The target is the Elongation factor G-binding protein C-terminal treble-clef zinc-finger domain-containing protein from Micrococcales.

Target sequence (possibly a single domain): MHPLTSDDIRASFINASKREAALAASAARLDGVAWERLDIFGWTDPKNPLVTSVVIPVDDVPVGILLRTSTTKPKKTMCALCEDIIAVDNVRLFAARLAGAPGRQGNTVGTLLHTDLSCSAHVRRAPNTMEGKADPEGFIARRIGVLHSNAERFARRVMGE

Starting minibinder: RDERFLRRLLSDRRFRERFFRRDPLEFFDILEKFIESTPKSSPEGKLARRIFDSEWSLVQGSPFFEFDAGSGRFTPFHFQ

All structures and binding outcomes here are computational predictions, and none has been measured.

## Step 1: Leu25

Binder leucine 25, in helix 3, is mutated to phenylalanine. The leucine rests against the target's Arg68, Thr69, Leu93 and Ala95. The variant ranks far lower than the starting design, which remains the running best. It has no reliable predicted pose, perhaps because the rigid ring is too bulky for this spot.

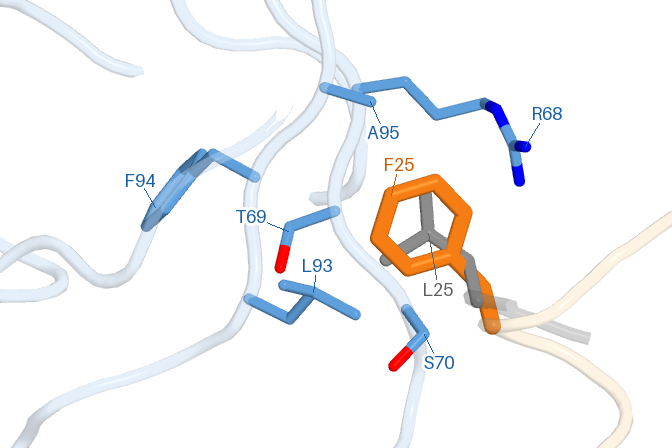
Leucine 25 to phenylalanine, with the old side chain gray, the new one orange, and target residues including Arg68, Leu93 and Ala95 blue. Throughout, dashed lines are the polar contacts of just the one model drawn; the text counts only contacts that most of the models share.

## Step 2: Glu32 and Gln60

This step pairs glutamate 32 to phenylalanine with glutamine 60 to lysine. On helix 3, Glu32 touches target Thr72, hydrogen-bonds to the Lys73 backbone and forms a salt bridge with Lys75. On helix 4, Gln60 hydrogen-bonds to target Thr77. The pair is predicted to impair binding severely. No dependable complex emerges, but removing an acid and adding a base near the target's lysines is plausibly unfavorable.

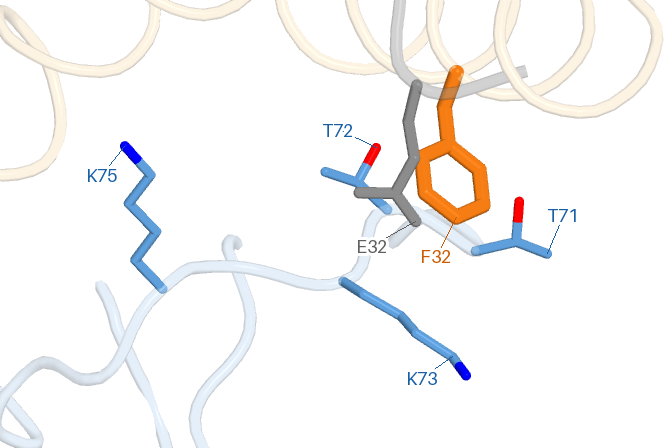
Glutamate 32 to phenylalanine, beside target Thr71, Thr72, Lys73 and Lys75.

## Step 3: Lys33 and Trp56

The mutations are lysine 33 to arginine and tryptophan 56 to arginine. Lys33 only grazes target Thr71, whereas Trp56, in helix 4, lies against target Lys75, Leu93 and Leu112. The result is a much poorer predicted binder and cannot be placed with confidence. A charge facing the leucines is the likelier cause, though neither mutation is tested alone.

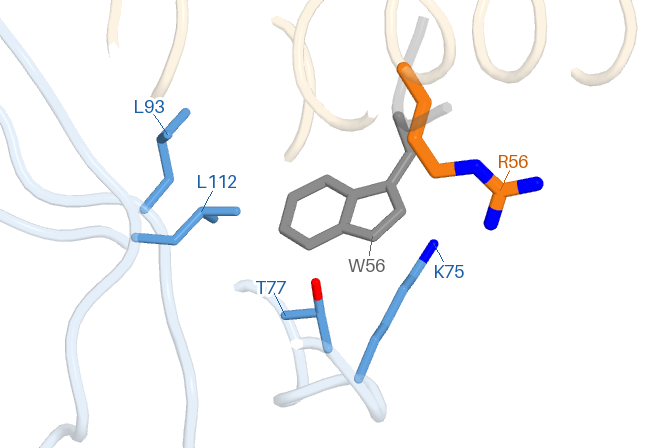
Tryptophan 56 to arginine, with target Lys75, Thr77, Leu93 and Leu112.

## Step 4: Gln60 and Ala69

Glutamine 60 to histidine comes with alanine 69 to tyrosine. Gln60 contacts target Thr77, while Ala69, in a binder loop, touches target Gly106 and hydrogen-bonds through its backbone to Asn107. This design ranks worse. Its placement is uncertain, so contacts cannot explain the drop.

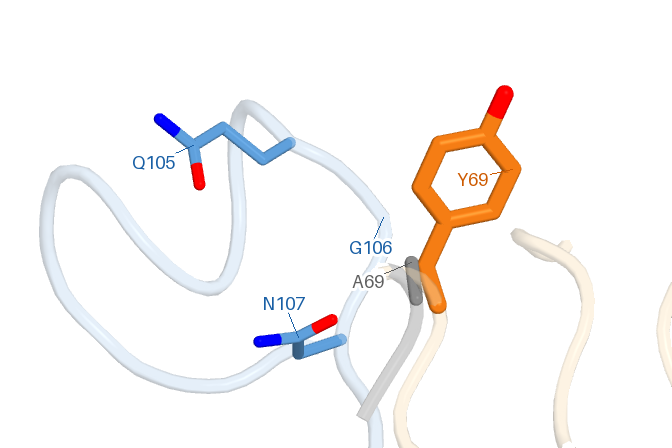
Alanine 69 to tyrosine, near target Gln105, Gly106 and Asn107.

## Step 5: Leu25 and Phe64

Leucine 25 to glutamate is combined with phenylalanine 64 to glutamine. Leu25 covers the target patch around Leu93, and Phe64, in binder strand 1, meets target Ala80, Leu81, Thr111 and Phe154. The variant ranks far worse. It lacks a trustworthy pose, probably because polar groups now face largely nonpolar surfaces.

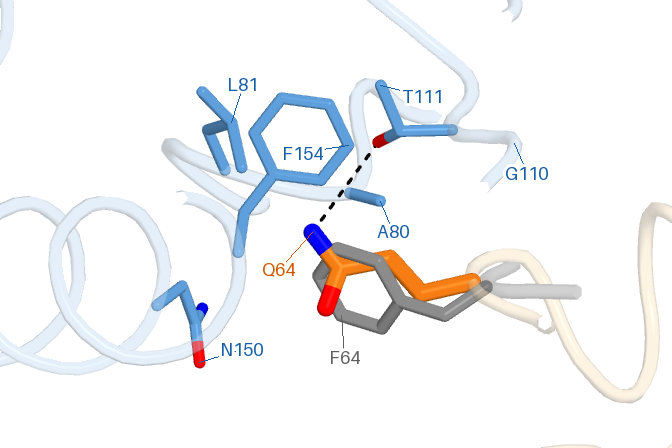
Phenylalanine 64 to glutamine, among target Ala80, Leu81, Thr111 and Phe154.

## Step 6: Phe64

Phenylalanine 64 to tryptophan enlarges the ring that touches target Ala80, Leu81, Thr111 and Phe154. Predicted binding is about the same, and the mutation is not kept. The tryptophan lies against target Val109, Thr111 and Arg153, suggesting that new packing makes up for what is lost.

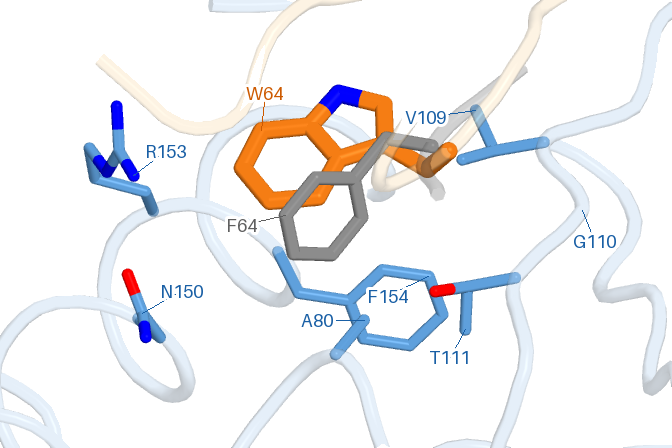
Phenylalanine 64 to tryptophan, with target Val109, Thr111, Arg153 and Phe154.

## Step 7: Leu25 and Phe64

Leucine 25 to phenylalanine joins phenylalanine 64 to glutamine, changing the side chains that face target Leu93 and Phe154, respectively. Together they are predicted to impair binding greatly, and no convincing pose is found. The mutation at 25 is already very costly alone, so this says little about the glutamine.

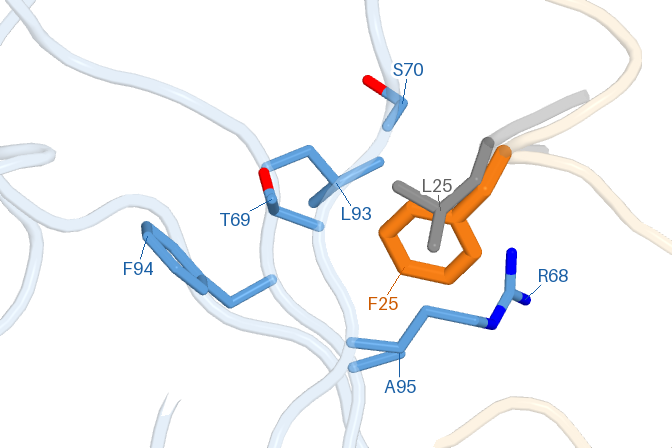
Leucine 25 to phenylalanine, beside target Arg68, Thr69, Leu93 and Ala95.

## Step 8: Glu36

Glutamate 36 to glutamine neutralizes a helix 3 residue that forms a salt bridge with target Lys73. The design ranks about level with the running best, which stays unchanged. Gln36 makes no lasting target contact, so the bridge seems to be worth little, as is common for ion pairs exposed to water.

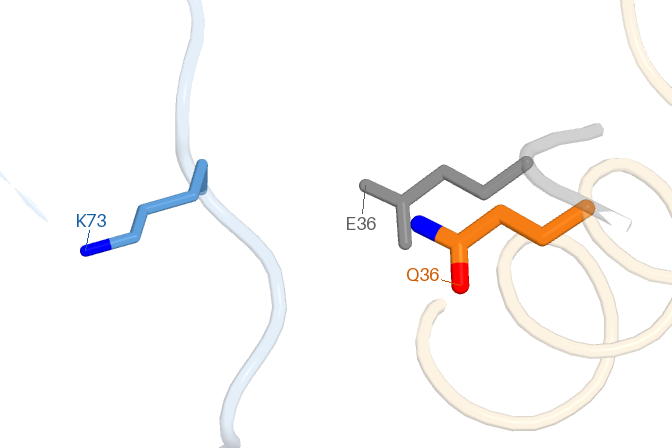
Glutamate 36 to glutamine, with target Lys73.

## Step 9: Asp29

Aspartate 29 to glutamate lengthens an acid in helix 3. The aspartate touches target Ser70 and hydrogen-bonds to Thr71, and its backbone bonds to target Thr72. This variant ranks higher and becomes the running best. Glu29 keeps those contacts, adds packing against target Thr71 and bonds to that residue's backbone too. The extra methylene probably gives the carboxylate the reach to do so.

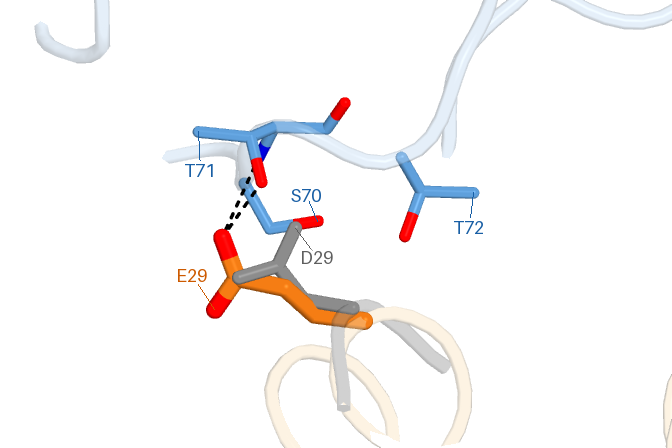
Aspartate 29 to glutamate, alongside target Ser70, Thr71 and Thr72.

## Step 10: Leu25 and Glu32

With Glu29 carried forward, leucine 25 to phenylalanine is tried with glutamate 32 to arginine. Leu25 sits against target Leu93 and Ala95, and Glu32 pairs with target Lys75. The design is a far poorer predicted binder, with no well-defined complex. Arginine may repel the nearby lysines, but the phenylalanine could account for the loss by itself.

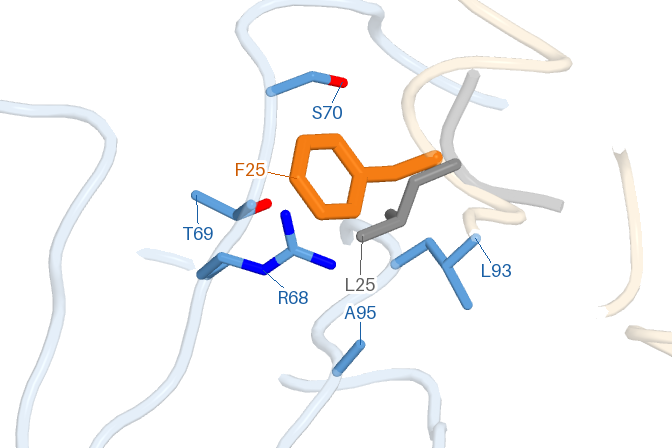
Leucine 25 to phenylalanine, near target Arg68, Ser70, Leu93 and Ala95.

## Step 11: Leu25 and Glu36

The mutations are leucine 25 to isoleucine and glutamate 36 to aspartate. Leu25 touches target Arg68, Thr69, Leu93 and Ala95, and Glu36 pairs with target Lys73. The variant ranks lower. Asp36 keeps the salt bridge, while Ile25 trades target Thr69 for Ser70. Target Thr72 also loses its hydrogen bond with the binder's Glu29 backbone and its packing with binder Phe52. Isoleucine branches closer to the backbone and may shift how the helix sits, though its effect is not isolated.

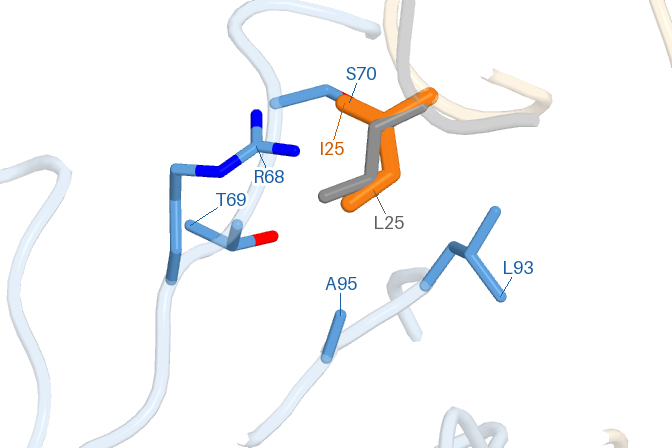
Leucine 25 to isoleucine, with target Arg68, Thr69, Ser70, Leu93 and Ala95.

## Step 12: Leu25 and Phe64

Leucine 25 to methionine accompanies phenylalanine 64 to histidine. In the running best, Leu25 occupies the patch by target Leu93, and Phe64 contacts target Leu81, Thr111 and Phe154. The pair ranks much worse and gives no credible pose. Methionine's flexibility, histidine's polarity or both could be responsible.

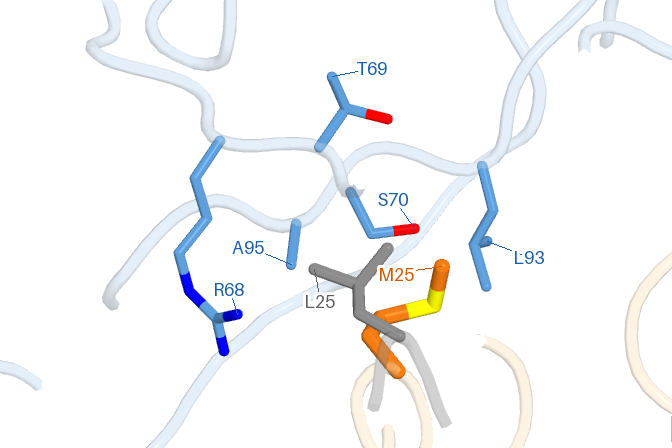
Leucine 25 to methionine, overlaid on the earlier design's pose, with target Arg68, Leu93 and Ala95.

## Step 13: Glu29 and Glu36

This step makes glutamate 29 to serine and glutamate 36 to serine. Glu29 engages target Ser70 through Thr72, and Glu36 reaches target Lys73. The combination is predicted to impair binding. Ser29 still hydrogen-bonds to target Thr71 and Thr72 but loses the packing and the bond to the Thr71 backbone, while Ser36 has no stable partner. Since the salt bridge appears dispensable in step 8, shortening residue 29 is the likelier cause.

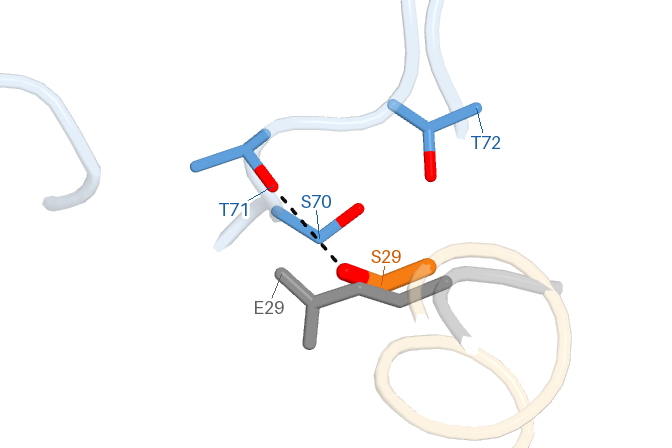
Glutamate 29 to serine, beside target Ser70, Thr71 and Thr72.

## Step 14: Pro63 and Phe64

Strand 1 receives proline 63 to arginine and phenylalanine 64 to leucine. The Pro63 backbone hydrogen-bonds to target Thr111, and Phe64 meets target Leu81, Thr111 and Phe154. This is a better predicted binder, and both mutations enter the running best. Arg63 keeps the backbone bond, and Leu64 settles against target Val109, Phe154 and Arg157. Removing proline may relax the strand, or leucine may fit better; the step cannot separate the two.

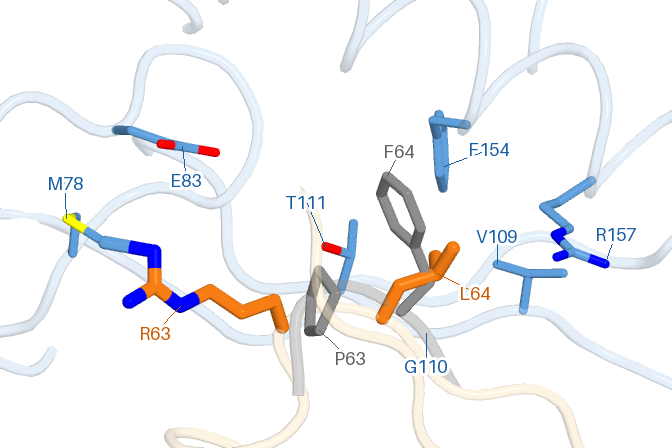
Proline 63 to arginine and phenylalanine 64 to leucine, with target Glu83, Val109, Thr111, Phe154 and Arg157.

## Step 15: Ser62 and Phe77

Serine 62 to isoleucine is paired with phenylalanine 77 to histidine. Ser62, in a loop, has no persistent target contact, and Phe77, in strand 2, leans on target Arg157. The design ranks far higher and takes over as the running best. Yet Ile62 still has no steady partner, and His77 only brushes Arg157.

Elsewhere, binder Pro24 gains contact with target Leu93, and binder Phe79 leaves target Arg153. Binder Arg63 now hydrogen-bonds to target Asn150 but also nears the like-charged Arg153. The binder may have reseated slightly, although these contacts do not clearly explain so large a gain.

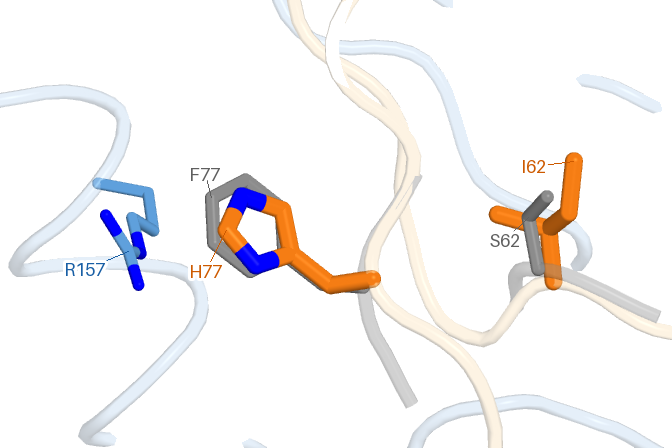
Serine 62 to isoleucine and phenylalanine 77 to histidine, with target Arg157.

## Step 16: Trp56

Tryptophan 56 to phenylalanine shrinks the ring that spans target Lys75, Leu93 and Leu112. The mutation is predicted to impair binding sharply. Phe56 retains Lys75 and Leu112 but misses Leu93, as binder Pro24 now does too. Hydrogen bonds from binder Glu29 to the target's Thr71 backbone and from binder Arg63 to target Asn150 also disappear. The larger indole seems to help seat the whole interface.

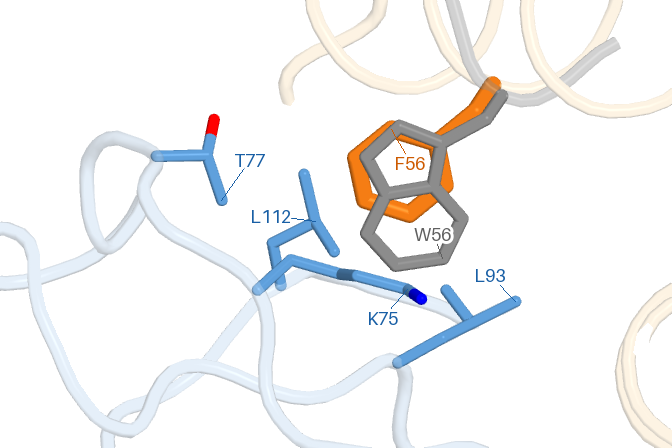
Tryptophan 56 to phenylalanine, among target Lys75, Thr77, Leu93 and Leu112.

## Step 17: Arg63 and Phe67

Arginine 63 to phenylalanine comes with phenylalanine 67 to tyrosine, both in strand 1. Arg63 forms a salt bridge with target Glu83, hydrogen-bonds to Asn150 and Thr111, and lies near the target's positive Arg153. Phe67 pairs backbone to backbone with target Thr108. The variant ranks better, and both mutations are kept.

Phe63 packs against target Ala80, Asn150 and Arg153, and both mutated positions retain their backbone bonds. The binder's His78 backbone gains a bond to target Arg153, while binder Leu25 loses a contact with target Ser70. Trading charge repulsion for packing is a plausible reason, though the tyrosine may contribute.

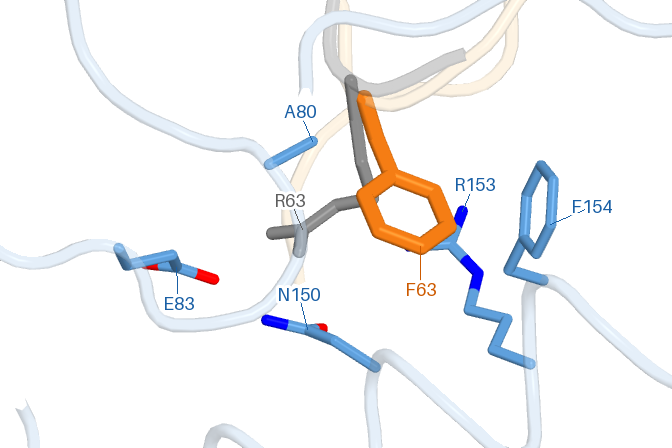
Arginine 63 to phenylalanine, with target Ala80, Glu83, Asn150, Arg153 and Phe154.

## What the predictions favor

The best design overall comes from step 17. It has a confidently modelled interface and ranks far higher than the start, carrying Glu29, Ile62, Phe63, Leu64, Tyr67 and His77.

Final sequence: RDERFLRRLLSDRRFRERFFRRDPLEFFEILEKFIESTPKSSPEGKLARRIFDSEWSLVQGIFLFEYDAGSGRFTPHHFQ

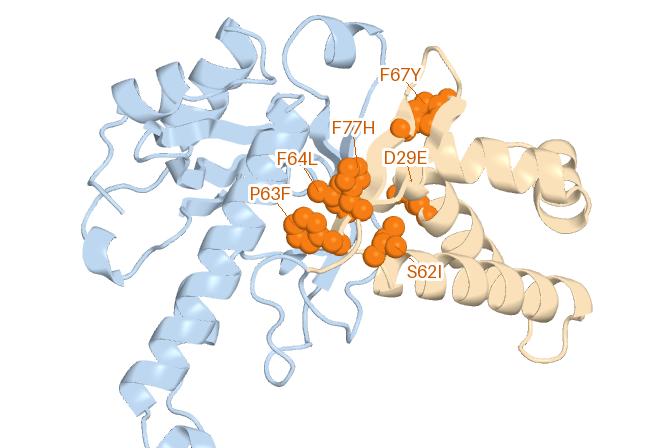
The final complex, with the target pale blue, the binder pale orange and side chains that differ from the start as orange spheres.

On the binder's helices, the predictions favor leucine at 25 and tryptophan at 56, both against target Leu93. Glutamate suits position 29, where it reaches the target's Thr71 backbone. Glu32 and Gln60 look worth keeping, though they are only changed alongside other residues, while the charge at 36 appears optional.

Binder strand 1 is held by backbone hydrogen bonds from positions 63, 65 and 67 to target Thr111, Gly110 and Thr108. The best-ranked design has hydrophobic side chains at 63 and 64, and 64 tolerates several sizes. Ile62 and His77 are favored as a pair despite little direct contact.

The predictions argue most directly against phenylalanine at either 25 or 56. With less certainty, they also disfavor other replacements for Leu25, a charge at 56, serine at 29, and loss of the acid facing target Lys75.